Substitutions in a nanobody against SAMD13

The target is sterile alpha motif domain-containing protein 13 (SAMD13), from a placental mammal.

Target sequence: MRGVAEVKEPCSLPMLSVDMEHKENGSVGVKNSMENGRPPDPADWAVMDVVNYFRTAGFEEQASAFQEQEIDGKSLLLMTRNDVLTGLQLKLGPALKIYEYHVKPLQTKHLKNNSS

Starting nanobody: QVQLVETGGGLVQAGGSLRLSCAASGNIGSDYNMGWYRQAPGKQRELVAAIFGRGGTDYADSVQGRFTISRDNAKNAVYLQMNSLTPEDTAVYFCNALTASLRRLPDREDYWGQGTQVTVSS

The site spans the target's helices and loops from Glu68 to Gly93, mixing acidic, polar and hydrophobic side chains. Every structure and binding effect here is computed, not measured. Each step alters the current lead, the best nanobody so far. Numbering is sequential along each chain and follows no antibody scheme.

1. Q: Does p.Leu98His improve predicted binding to the target? A: No, it makes binding far worse. In CDR3, Leu98 rests against target Asn82, and with histidine no reliable pose emerges. A rigid, polar ring may fit poorly where binder Tyr37, Asn96 and Asp110 already hydrogen-bond to that asparagine.

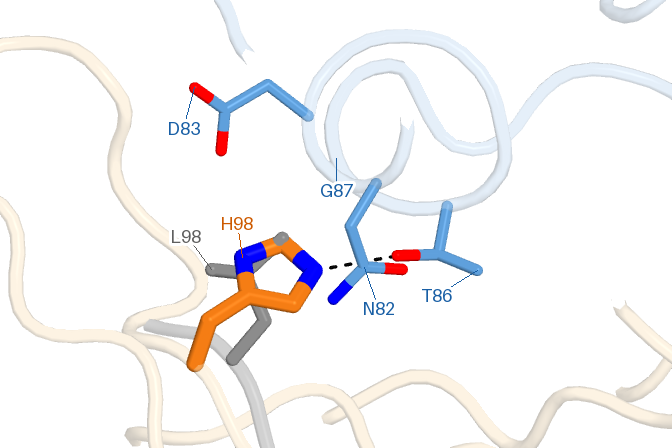
The p.Leu98His substitution, old side chain gray and new orange, with target Asn82, Asp83, Thr86 and Gly87 in blue. The close-ups each come from a single predicted structure, whose polar contacts are dashed; the text counts only contacts that most of the models share.

2. Q: Is the target expected to be bound less tightly after p.Phe52Glu? A: Yes, far less tightly. The CDR2 ring lies against target Thr86 and Gln89, whereas the glutamate variant cannot be placed with confidence. Losing nonpolar packing while partly burying a charge is a plausible cause.

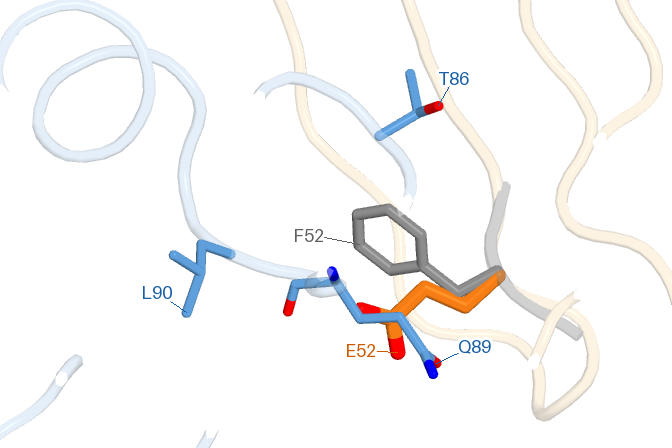
The p.Phe52Glu variant laid onto the earlier pose, with target Thr86, Gln89 and Leu90.

3. Q: Suppose p.Tyr59Asp were present. Would the nanobody be a poorer predicted binder? A: No, a better one, and it becomes the current lead. Either residue at this CDR2 position only grazes target Leu92. Elsewhere, binder Asn33 replaces Tyr37 in packing against target Thr86, and binder Arg54 gains a backbone hydrogen bond to target Gln89, so the benefit may be indirect.

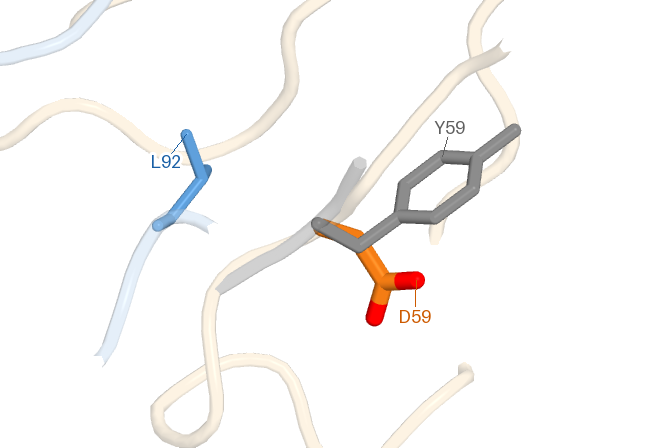
The p.Tyr59Asp substitution beside target Leu92.

4. Q: Would p.Gly53Val tighten or loosen the modelled grip? A: Tighten it, so valine is carried forward. Like glycine, it merely brushes target Gln89, and binder Asn33 loses its packing against target Thr86. The contacts do not explain the gain, though replacing glycine might steady CDR2.

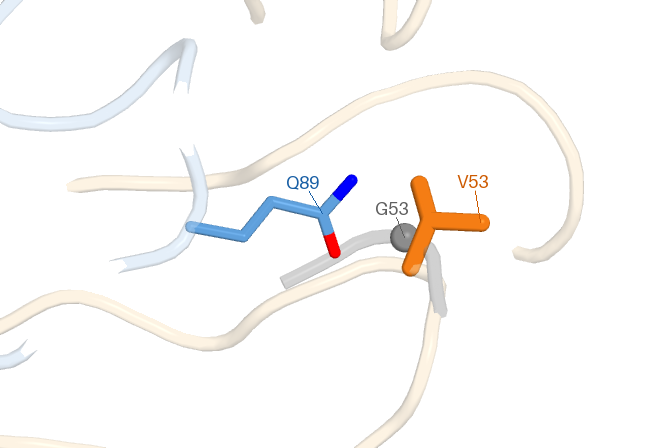
The p.Gly53Val substitution beside target Gln89.

5. Q: Following p.Asp59Tyr, how does the binder compare with the current lead? A: It is predicted to bind worse, so Asp59 stays. The restored tyrosine scarcely reaches target Leu92. Gains elsewhere include a salt bridge from binder Asp58 to target Lys91, but binder Phe52 and Arg108 stop packing against target Leu90 and Asp83, respectively. A new salt bridge need not mean a better interface.

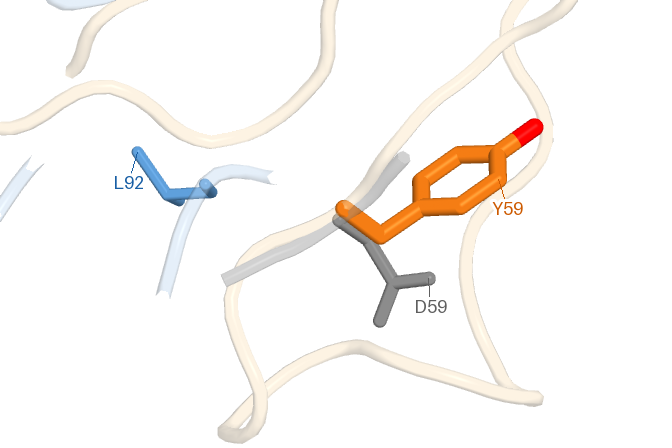
The p.Asp59Tyr substitution beside target Leu92.

6. Q: Does p.Met34Val improve computed binding? A: Yes, and it joins the current lead. Neither side chain at this CDR1 position makes lasting contact with the target, but binder Leu102 now packs against target Leu88. Position 34 usually faces a nanobody's core, so valine may adjust how the loops sit.

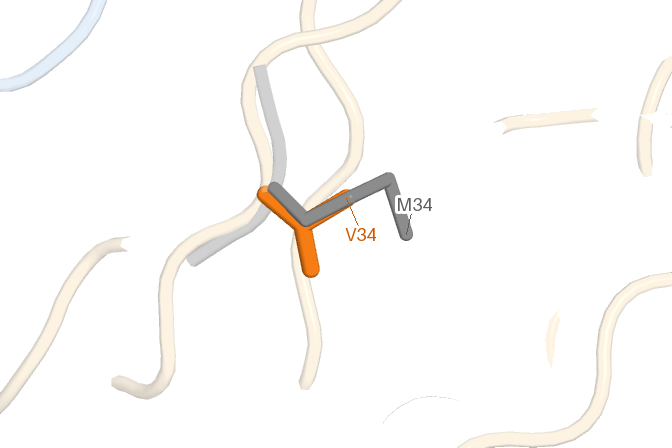
The p.Met34Val substitution, with no target residue close enough to draw.

7. Q: Is the target expected to be bound less tightly after p.Ala50Ile + p.Asp58Lys + p.Ala100Tyr? A: Yes, far less tightly. In the current lead's CDR2, Ala50 skims target Thr86 and Leu92, while Asp58 packs against target Lys91 and Leu92 and hydrogen-bonds to the latter's backbone. In CDR3, the Ala100 backbone bonds to target Gln69. The variant has no dependable pose. Crowding or repulsion between lysines could contribute, but no substitution is isolated.

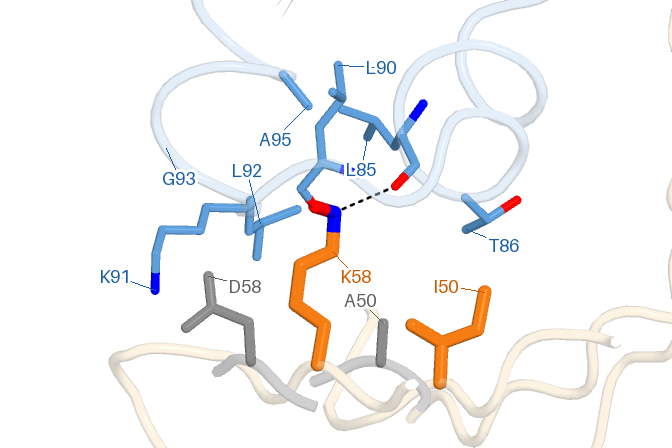
The p.Ala50Ile + p.Asp58Lys substitutions near target Leu85, Thr86, Lys91 and Leu92.

8. Q: Suppose p.Asp31Asn + p.Val34Met + p.Ser101Thr were present. Would this be a poorer predicted binder? A: Yes, a much poorer one. Both CDR1 positions still lack steady target contact, and CDR3 position 101 still grazes target Gln69. However, binder Leu102 leaves target Leu88, and binder Arg103 and Arg108 lose hydrogen bonds to the target's backbone. Undoing step 6 may account for part of the loss.

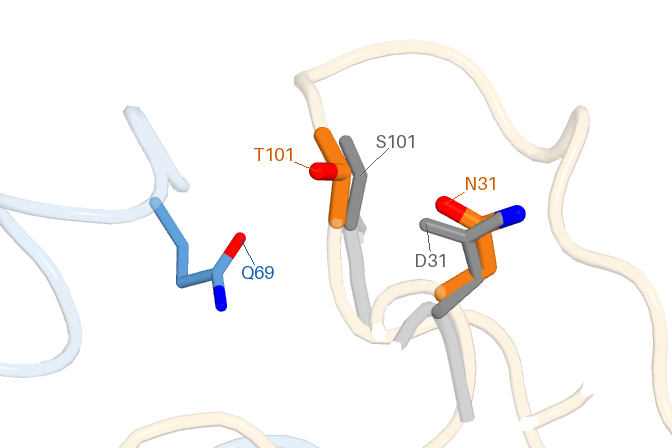
The p.Asp31Asn + p.Ser101Thr substitutions, with target Gln69.

9. Q: Would p.Val53Ser + p.Thr99Ser + p.Ser101Asn tighten or loosen the computed grip? A: Tighten it, and all three are kept. Binder Ser53 hydrogen-bonds to target Gln89, which valine only brushes. In CDR3, position 99 still has no steady partner, 101 still skims target Gln69, and Leu102 and Arg108 shed some contacts. A hydroxyl meeting an amide is an appealing explanation, but its share of the gain is unknown.

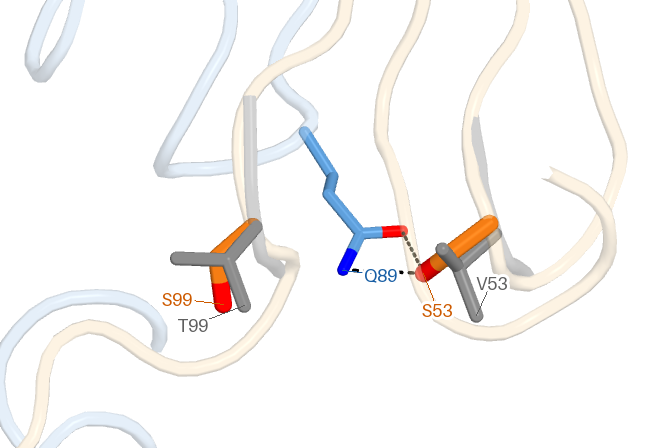
The p.Val53Ser + p.Thr99Ser substitutions with target Gln89, the old binder laid onto the new pose.

10. Q: Following p.Asn33Leu + p.Arg54Gly + p.Arg103Gln, how does predicted binding compare with the current lead's? A: It is far worse. Beforehand, Asn33 in CDR1 hydrogen-bonds to the target's Thr86 backbone, while Arg54 in CDR2 and Arg103 in CDR3 form salt bridges with target Glu68 and Glu70. The variant docks differently, with Leu33 against target Gln107 and Leu111, Gly54 grazing target Thr80, and Gln103 unengaged. Removing these polar anchors together probably undermines the original pose.

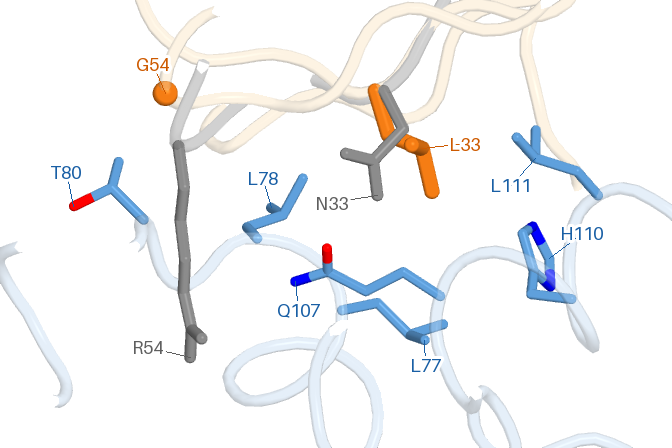
The p.Asn33Leu + p.Arg54Gly substitutions with target Thr80, Gln107 and Leu111, the old binder laid onto the new pose.

11. Q: Does p.Asp58His improve modelled binding? A: No, it makes binding far worse. Aspartate engages target Lys91 and the Leu92 backbone, while histidine yields no convincing pose. This lone substitution suggests that a compact, negative hydrogen-bond acceptor suits the space beside that lysine.

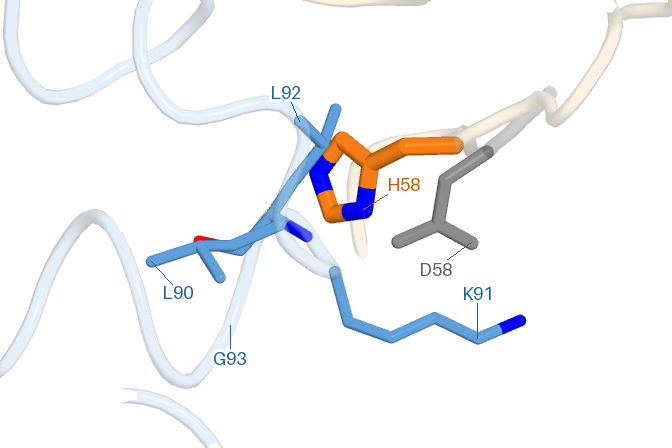
The p.Asp58His variant laid onto the earlier pose, with target Leu90 through Gly93.

12. Q: Is the target expected to be bound less tightly after p.Ala100Leu? A: Yes, much less tightly. The hydrogen bond from this CDR3 backbone to target Gln69 survives, so the contacts leave the loss unexplained. Perhaps the loop accommodates extra bulk poorly.

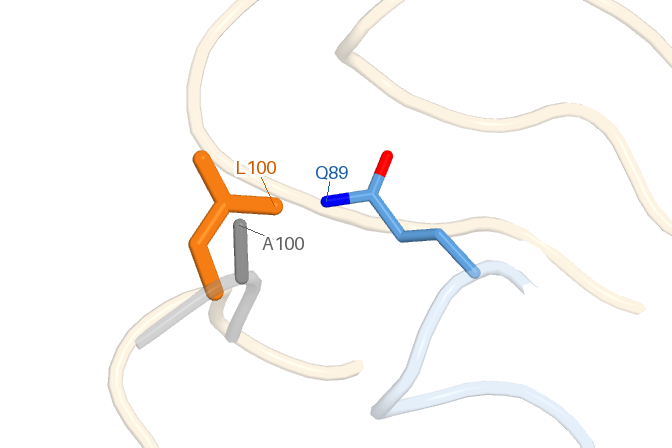
The p.Ala100Leu substitution, with target Gln89.

13. Q: Suppose p.Ser53Tyr + p.Asp58Val + p.Asn101Gln were present. Would this be a poorer predicted binder? A: Yes, a poorer one. Binder position 53 trades its hydrogen bond to target Gln89 for packing, and Gln101, like asparagine, hardly meets target Gln69. Binder Val58 cannot make aspartate's bond to the target's Leu92 backbone, and binder Asn33 loses its packing. The missing hydrogen bonds may matter, but their effects cannot be separated.

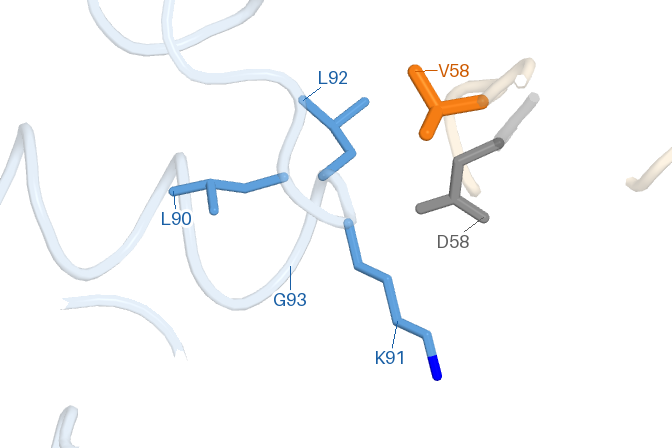
The p.Asp58Val substitution beside target Leu90 through Gly93.

14. Q: Would p.Asp58Leu + p.Leu102Tyr + p.Leu105Asp tighten or loosen the modelled grip? A: Loosen it greatly. In the current lead's CDR3, Leu102 nestles against target Gln69 and Gly87, and Leu105 against target Ser75 and Met79. The variant finds no trustworthy pose. The larger ring, a charge beside methionine, or the loss of binder Asp58 could each be responsible.

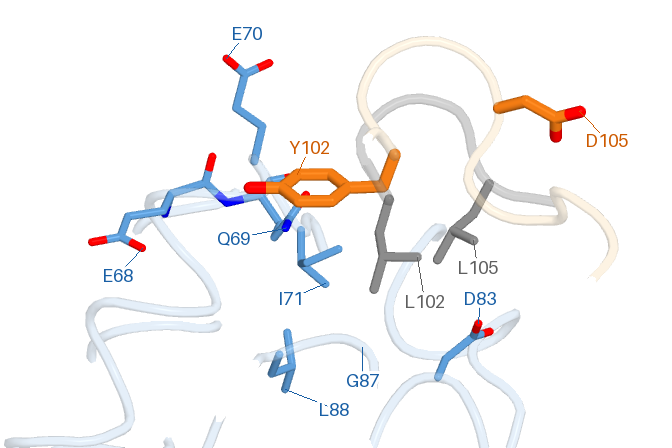
The p.Leu102Tyr + p.Leu105Asp substitutions laid onto the earlier pose, with target Gln69, Asp83, Gly87 and Leu88.

15. Q: Following p.Arg54Phe + p.Leu102Ile + p.Arg108Asn, how does the binder compare with the current lead? A: It is predicted to bind far worse. Binder Arg54 and Arg108 pair with target Glu68 and Asp83, and the variant cannot be docked reliably. Losing positive charges opposite these acids is a likely factor, though isoleucine's branching might also disturb packing at target Gln69 and Gly87.

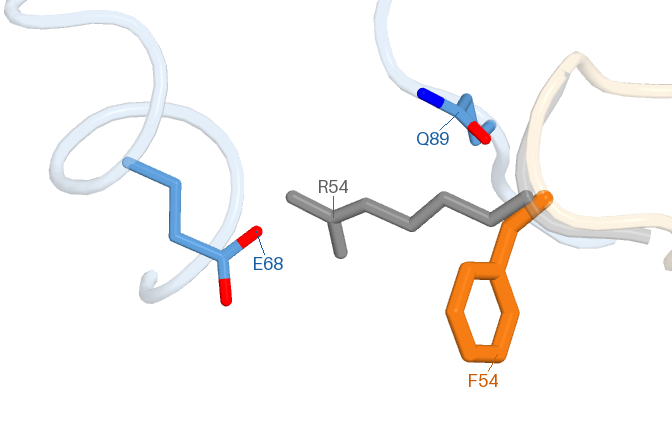
The p.Arg54Phe substitution laid onto the earlier pose, with target Glu68 and Gln89.

16. Q: Does p.Phe52Leu improve predicted binding? A: No, it is roughly neutral, and Phe52 stays. Phenylalanine now lies against target Gln89 and Leu90, and leucine against target Thr86 and Gln89. Together with step 2, this suggests that nonpolar bulk matters here more than aromaticity.

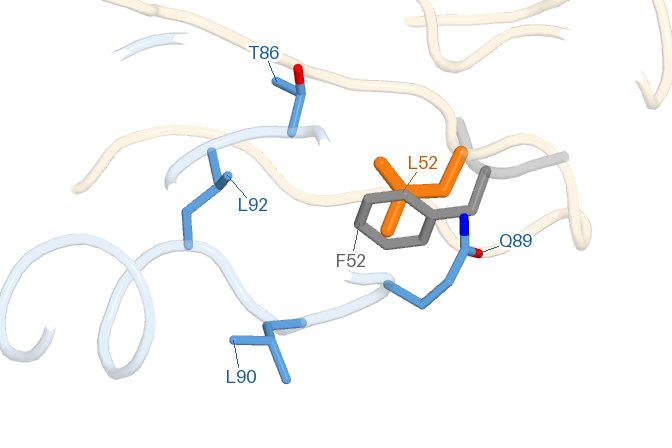
The p.Phe52Leu substitution near target Thr86, Gln89, Leu90 and Leu92.

The best design comes from step 9 and carries p.Met34Val + p.Gly53Ser + p.Tyr59Asp + p.Thr99Ser + p.Ser101Asn. It is predicted to bind far better than the starting nanobody, with a confidently modelled interface.

Final sequence: QVQLVETGGGLVQAGGSLRLSCAASGNIGSDYNVGWYRQAPGKQRELVAAIFSRGGTDDADSVQGRFTISRDNAKNAVYLQMNSLTPEDTAVYFCNALSANLRRLPDREDYWGQGTQVTVSS

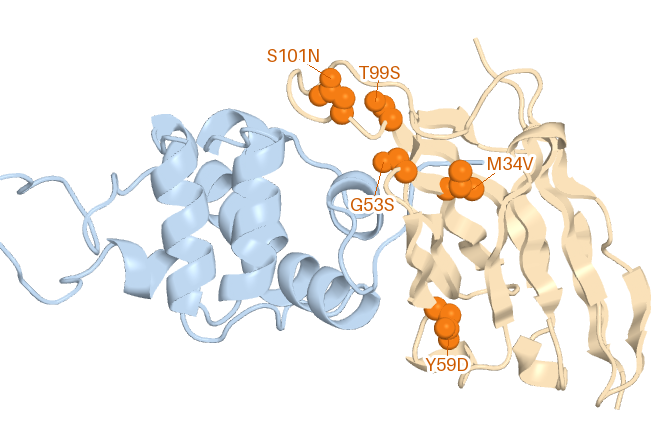
The final complex, target pale blue and binder pale orange, with side chains that differ from the start as orange spheres.

What does this target want from a binder? The predictions favor aspartate at binder position 58 beside target Lys91 and Leu92, leucine at 98 against target Asn82, a hydrophobic residue at 52 and a small one at 100. They also favor binder Asp59 and Val34, apparently for indirect reasons. Binder Tyr37, Asn96 and Asp110 bond to target Asn82, and binder Leu47 covers target Leu85, Thr86 and Leu92, though none is varied here.

Less certainly, because the evidence comes from combined substitutions, the predictions favor binder arginines at 54, 103 and 108 facing the target's acids, small hydrogen-bonding side chains at 33 and 53, and leucines at 102 and 105. They argue against glutamate at 52, histidine at 58 or 98, leucine at 100, and stripping several polar anchors at once.